The target was phosphonoacetate hydrolase, or possibly one domain of it. Its site combined strands and loops, with hydrophobic side chains lying among acidic and basic ones.

Target sequence: MEVKDSNGNLLNDGDSVTVIKDLKVRGSSGVIKRGTMVRNIRLTDFEGEVEGKVEKTMMVLKTEFLKKA

Starting nanobody (VHH): QLQLVESGGGLVQAGGSLRLSCTASGSADRMGWFRQGPGKEREFVAYIYLRDGKTYYADSVKGRFTISRDNAKNTLYLQMNSLKSEDTAVYYCAADLSLGDVMIRVWGKGTRVTVSS

All structures and binding effects described here were computed, not measured. Numbering runs sequentially along each chain and follows no antibody scheme.

At the start, binder Arg30, Tyr47, Tyr49 and Tyr56 gathered around target Phe46. The binder's CDR3 loop made backbone hydrogen bonds with target Lys24, Arg26 and Val60, while binder Arg30 and Arg105 formed salt bridges with target Glu49 and Glu51, respectively. Each step was compared with the reference, meaning the best design up to that point.

The first step, Y47N, replaced a binder tyrosine that rested against target Phe46. The prediction was that the binder might well hold the target just as before. Asparagine still touched Phe46, suggesting that this contact did not require a ring. The change was not kept.

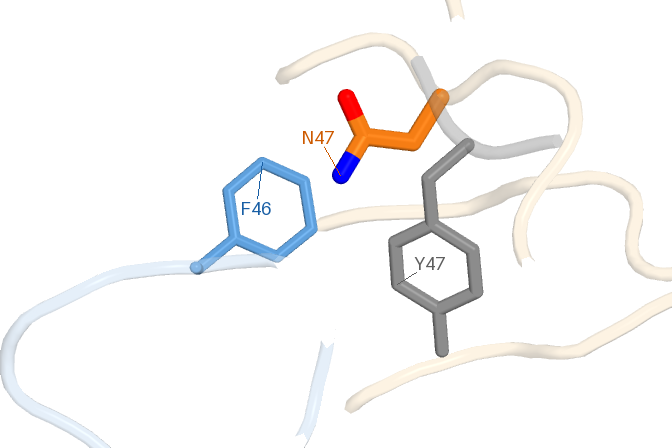
Y47N beside target Phe46, with the old side chain in gray, the new one in orange and the target in blue. Dashes in these pictures mark polar contacts in a single prediction; the text counts only contacts that most of the models share.

I104Q put an amide in place of an isoleucine that only grazed target Thr57, Met58 and Met59. It was likely a wash, and was set aside. Glutamine brushed Met58 alone, so the position seemed too peripheral in this pose to matter much.

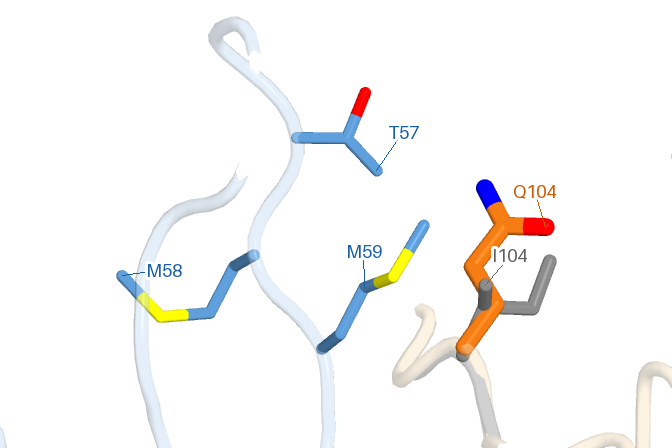
I104Q near target Thr57, Met58 and Met59.

M103F altered a residue that lay against target Val60 and paired with its backbone. Predicted binding was judged equivalent, leaving the reference in place. Phenylalanine preserved both interactions, though binder Val102 lost contact with target Leu23. Backbone pairing can accommodate different side chains, which probably explained the tolerance.

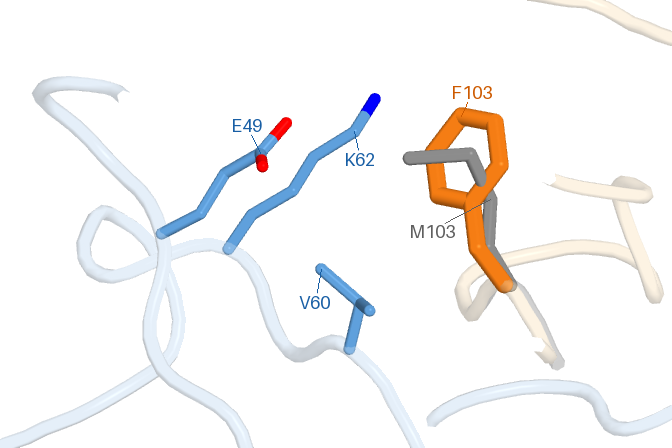
M103F with target Glu49, Val60 and Lys62.

D101F replaced an aspartate that touched target Leu23 and Lys24 and hydrogen bonded to the Lys24 backbone through both its main chain and its side chain. The change rendered the binder less potent in the prediction and was dropped. No reliable pose emerged, but phenylalanine cannot supply that side-chain hydrogen bond, and its bulk may also have fitted poorly.

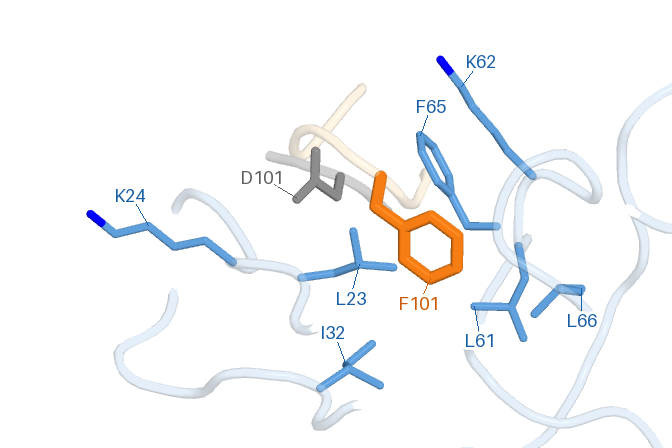
D101F amid target residues including Leu23, Lys24, Ile32 and Phe65.

R30H+L99Y+D101Y changed three contacts at once: binder Arg30 with target Phe46 and Glu49, binder Leu99 with target Arg26, and binder Asp101 with target Leu23 and Lys24. Relative to the reference, it was likely detrimental to binding, and it went no further. The variant could not be placed with confidence. Losing the arginine's salt bridge or the aspartate's hydrogen bond was a plausible cause, though the effects could not be separated.

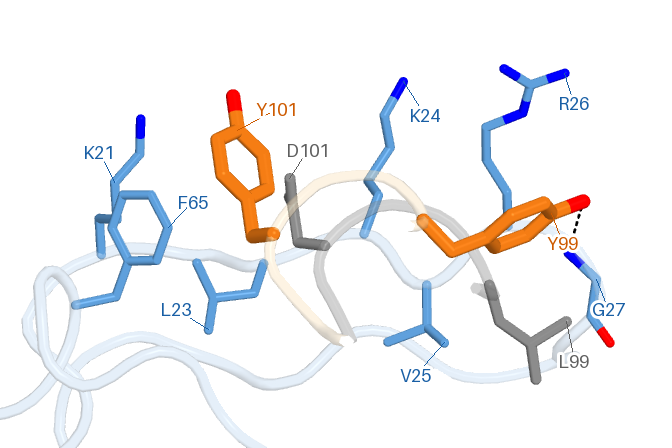
D101Y and L99Y along the target stretch containing Leu23, Lys24, Val25 and Arg26.

Y56F removed the hydroxyl from another binder ring that leaned on target Phe46. The computed verdict was neutral, so tyrosine stayed. Phenylalanine made the same contact, implying that the hydroxyl contributed little.

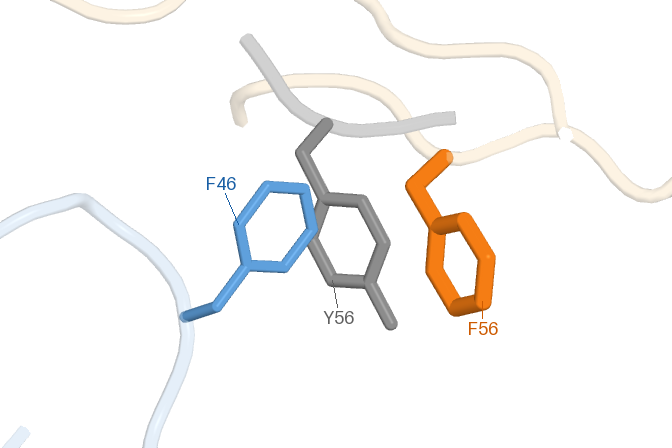
Y56F next to target Phe46.

L99W enlarged a leucine that met target Arg26 through both packing and a backbone hydrogen bond. With this change, the binder was expected to bind much as before, and the reference stood. Tryptophan touched target Val25 as well as Arg26 but lost the backbone bond, so the two effects may have cancelled.

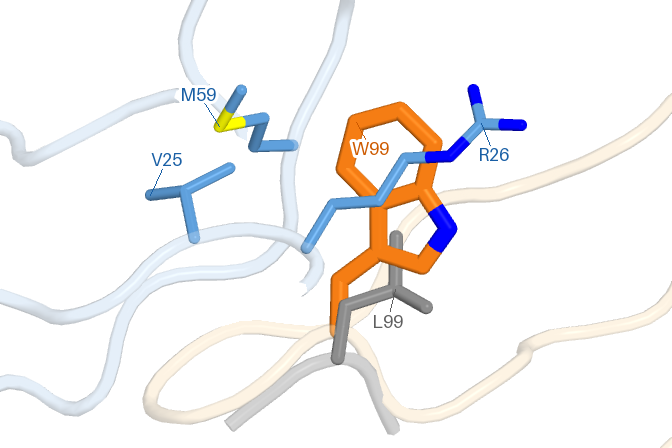
L99W with target Val25, Arg26 and Met59.

R30I+Y47Q+I104L replaced two binder neighbours of target Phe46, one also paired with target Glu49, and the isoleucine skimming target Thr57 to Met59. It was predicted to be a setback and was discarded. Its pose was uncertain. Removing the positive charge opposite Glu49 may have hurt, but binder Arg30 was not changed in isolation.

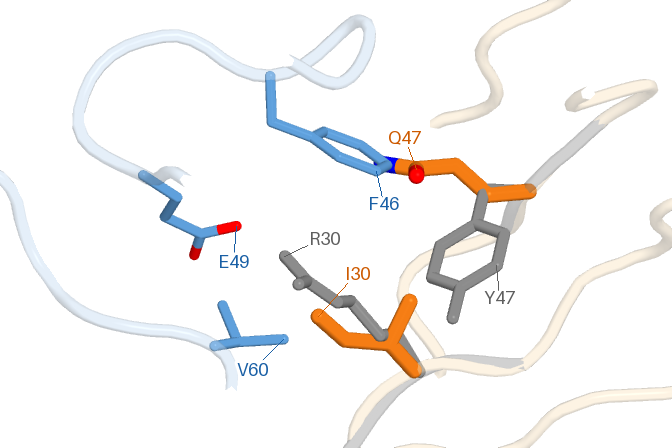
R30I and Y47Q laid onto the earlier design's pose, with target Phe46, Glu49 and Val60.

Y49I+D101M+V102W altered the binder's Tyr49 beside target Phe46, its Asp101 at target Leu23 and Lys24, and its Val102 among target Leu23, Val25, Met59 and Leu61. Modelled binding was judged worse than the reference, and none of the changes was retained. There was no dependable pose to inspect. Tryptophan may have crowded the hydrophobic patch, although the lost carboxylate or tyrosine ring could equally have mattered.

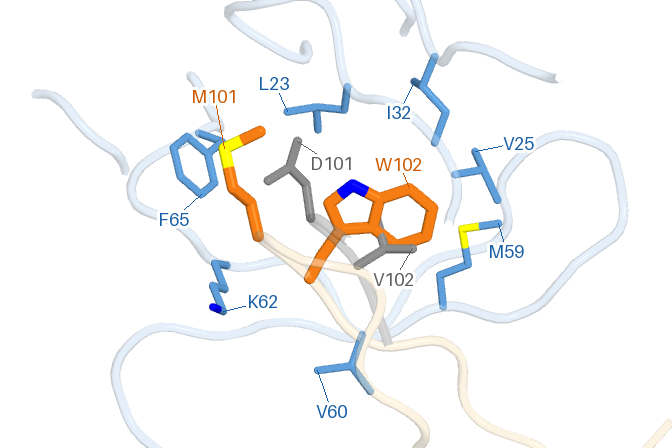
V102W and D101M near target residues including Leu23, Val25, Met59 and Phe65.

M103D introduced an acid where methionine had lain against target Val60. It left the binder neither more nor less potent in the prediction and was not adopted. Aspartate maintained the packing and the backbone bond, while binder Asp96 now sat near the like-charged target Glu49. Again, the main chain seemed to matter most at position 103.

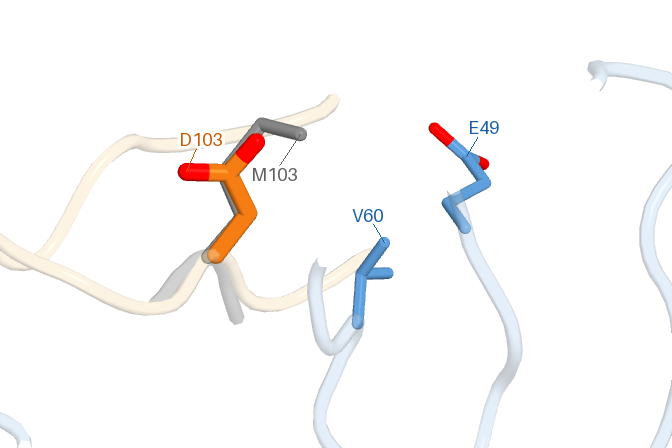
M103D beside target Glu49 and Val60.

D101E lengthened the acidic side chain at target Leu23 and Lys24. It was likely neutral for binding, so aspartate remained. Glutamate kept the packing and hydrogen bonds and added a salt bridge to target Lys21, without evident benefit. Taken with D101F, this suggested that the position suited a carboxylate of either length.

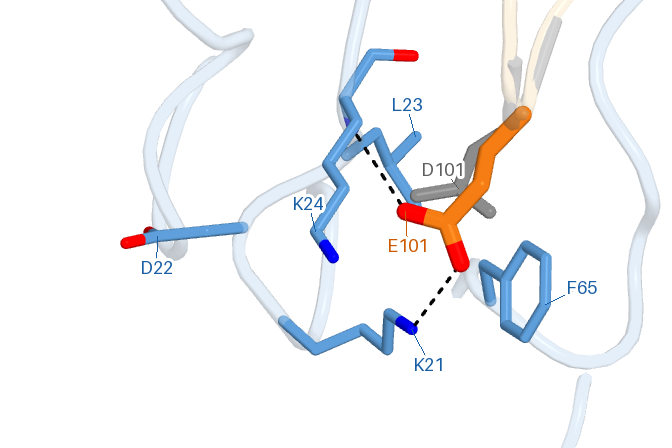
D101E with target Lys21, Asp22, Leu23, Lys24 and Phe65.

V102I added one carbon to the valine nestled among target Leu23, Val25, Met59 and Leu61. The predicted verdict was neutral, and the starting design remained the reference. Isoleucine touched all of these except Val25, so the patch apparently accepted a slightly larger branched residue without rewarding it.

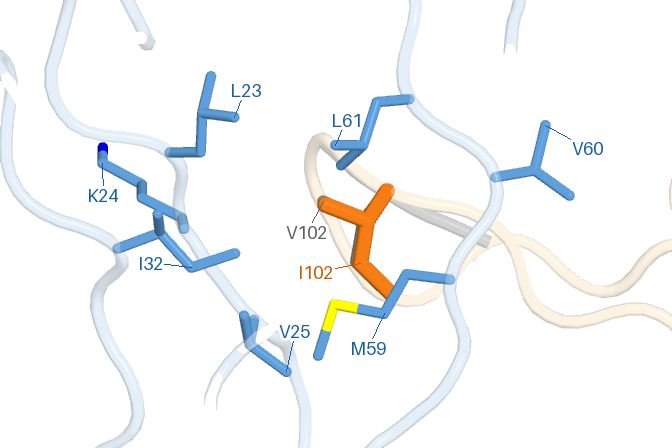
V102I among target residues including Leu23, Val25, Met59 and Leu61.

Y47N+M103Y+I104Q changed the binder residues that contacted target Phe46, paired with target Val60 and grazed target Thr57 to Met59. By the prediction, this binder might well bind more avidly, and it became the reference.

Binder Asn47 now scarcely reached Phe46, Tyr103 kept both Val60 interactions, and Gln104 settled against Thr57. Elsewhere, binder Arg105 gained a backbone bond with target Met58, and binder Arg42 a salt bridge with target Glu51. Less favorably, binder Glu41 approached target Asp13, and binder Val102 lost target Val25. Extended strand pairing and the new salt bridge may have driven the gain. Y47N and I104Q had each been neutral and M103Y was not tried alone, so no single change could take the credit.

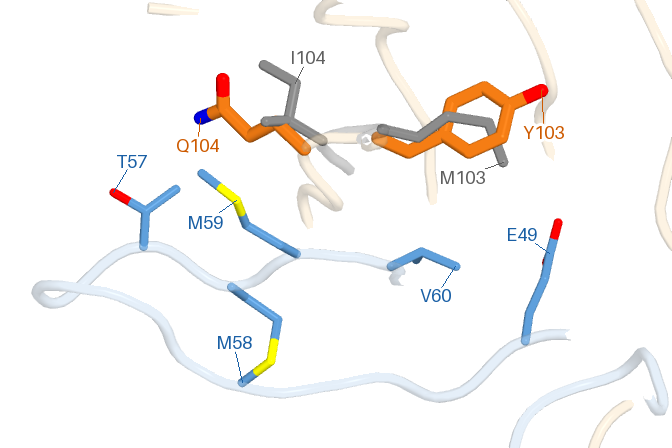
M103Y and I104Q with target Glu49 and Thr57 through Val60.

Y49F+Q104K+R105Y was made on this new reference. Binder Tyr49 had lightly touched target Phe46, and binder Gln104 had rested on target Thr57. Binder Arg105 had engaged target Glu51 by charge, Met58 by backbone and Val60 by packing. The combination was likely a large setback and was abandoned. No trustworthy pose was obtained, but tyrosine could not replace the salt bridge to Glu51, which offered one possible explanation.

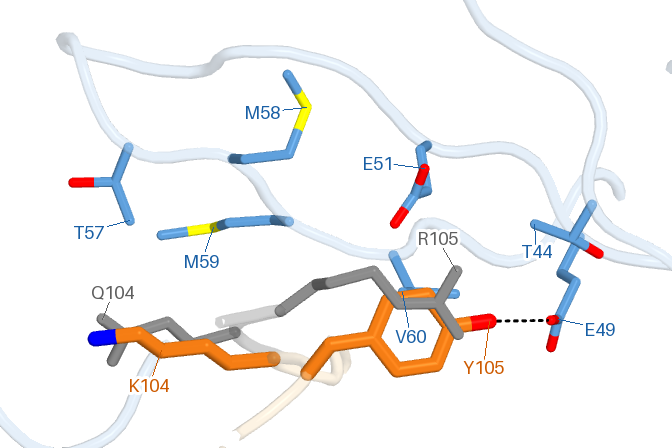
R105Y and Q104K near target residues including Glu51, Thr57, Met58 and Val60.

S98F placed a ring on a binder residue whose backbone hydrogen bonded to target Arg26. Predicted binding was judged far better, and the variant became the reference. Phenylalanine kept that bond and gained no other target contact, so the contacts did not explain the improvement.

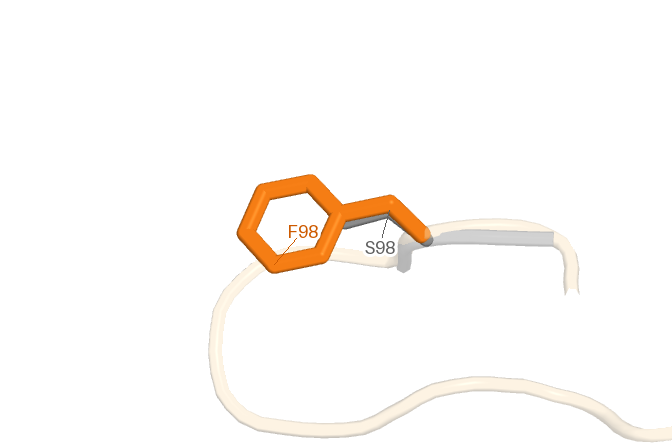
S98F, with no target residue close enough to be drawn.

Y49F was then made alone, at a tyrosine that by now had no steady contact with the target. It rendered the binder more potent in the prediction and was carried forward. Binder Phe49 lay against target Phe46, perhaps because removing the hydroxyl let the two rings meet more easily. This hinted that the earlier loss with Y49F+Q104K+R105Y arose from the other two changes, although that variant also lacked S98F.

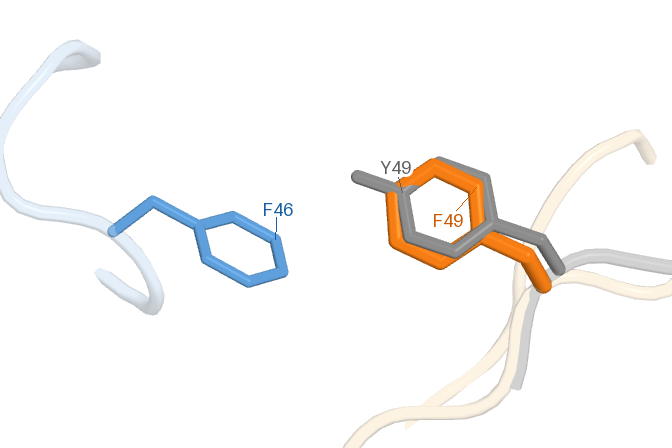
Y49F beside target Phe46.

The best design overall carried Y47N+Y49F+S98F+M103Y+I104Q. It was predicted to bind far better than the start, with a confidently modelled interface.

Final sequence: QLQLVESGGGLVQAGGSLRLSCTASGSADRMGWFRQGPGKEREFVANIFLRDGKTYYADSVKGRFTISRDNAKNTLYLQMNSLKSEDTAVYYCAADLFLGDVYQRVWGKGTRVTVSS

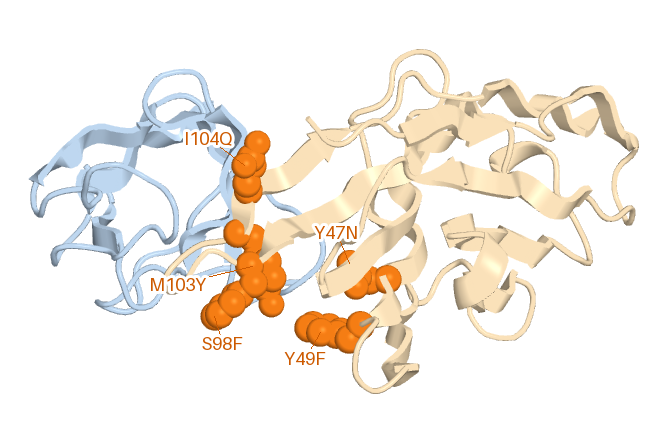
The whole final complex, with the target in pale blue, the binder in pale orange and the side chains that differ from the start as orange spheres.

The predictions favored a binder whose CDR3 backbone paired with two stretches of the target: positions 99 and 101 with target Arg26 and Lys24, and positions 103 and 105 with target Val60 and Met58. Within that loop, they favored phenylalanine at 98, an acid at 101, and valine or isoleucine at 102 against the hydrophobic patch. Position 103 tolerated varied side chains, and the gain with Tyr103 and Gln104 came as a package with Asn47.

Around target Phe46, the favored binder had phenylalanine at 49 and either phenylalanine or tyrosine at 56, while Asn47 added a hydrogen bond to target Asp45. Arginines met the target's acids, with binder Arg30 at Glu49, Arg42 at Glu51, and Arg105 at both Asp45 and Glu51. The clearest thing to avoid was a bulky hydrophobic residue at 101. Tryptophan at 102 and the loss of Arg30 or Arg105 also looked unfavorable, though that evidence came only from combined changes.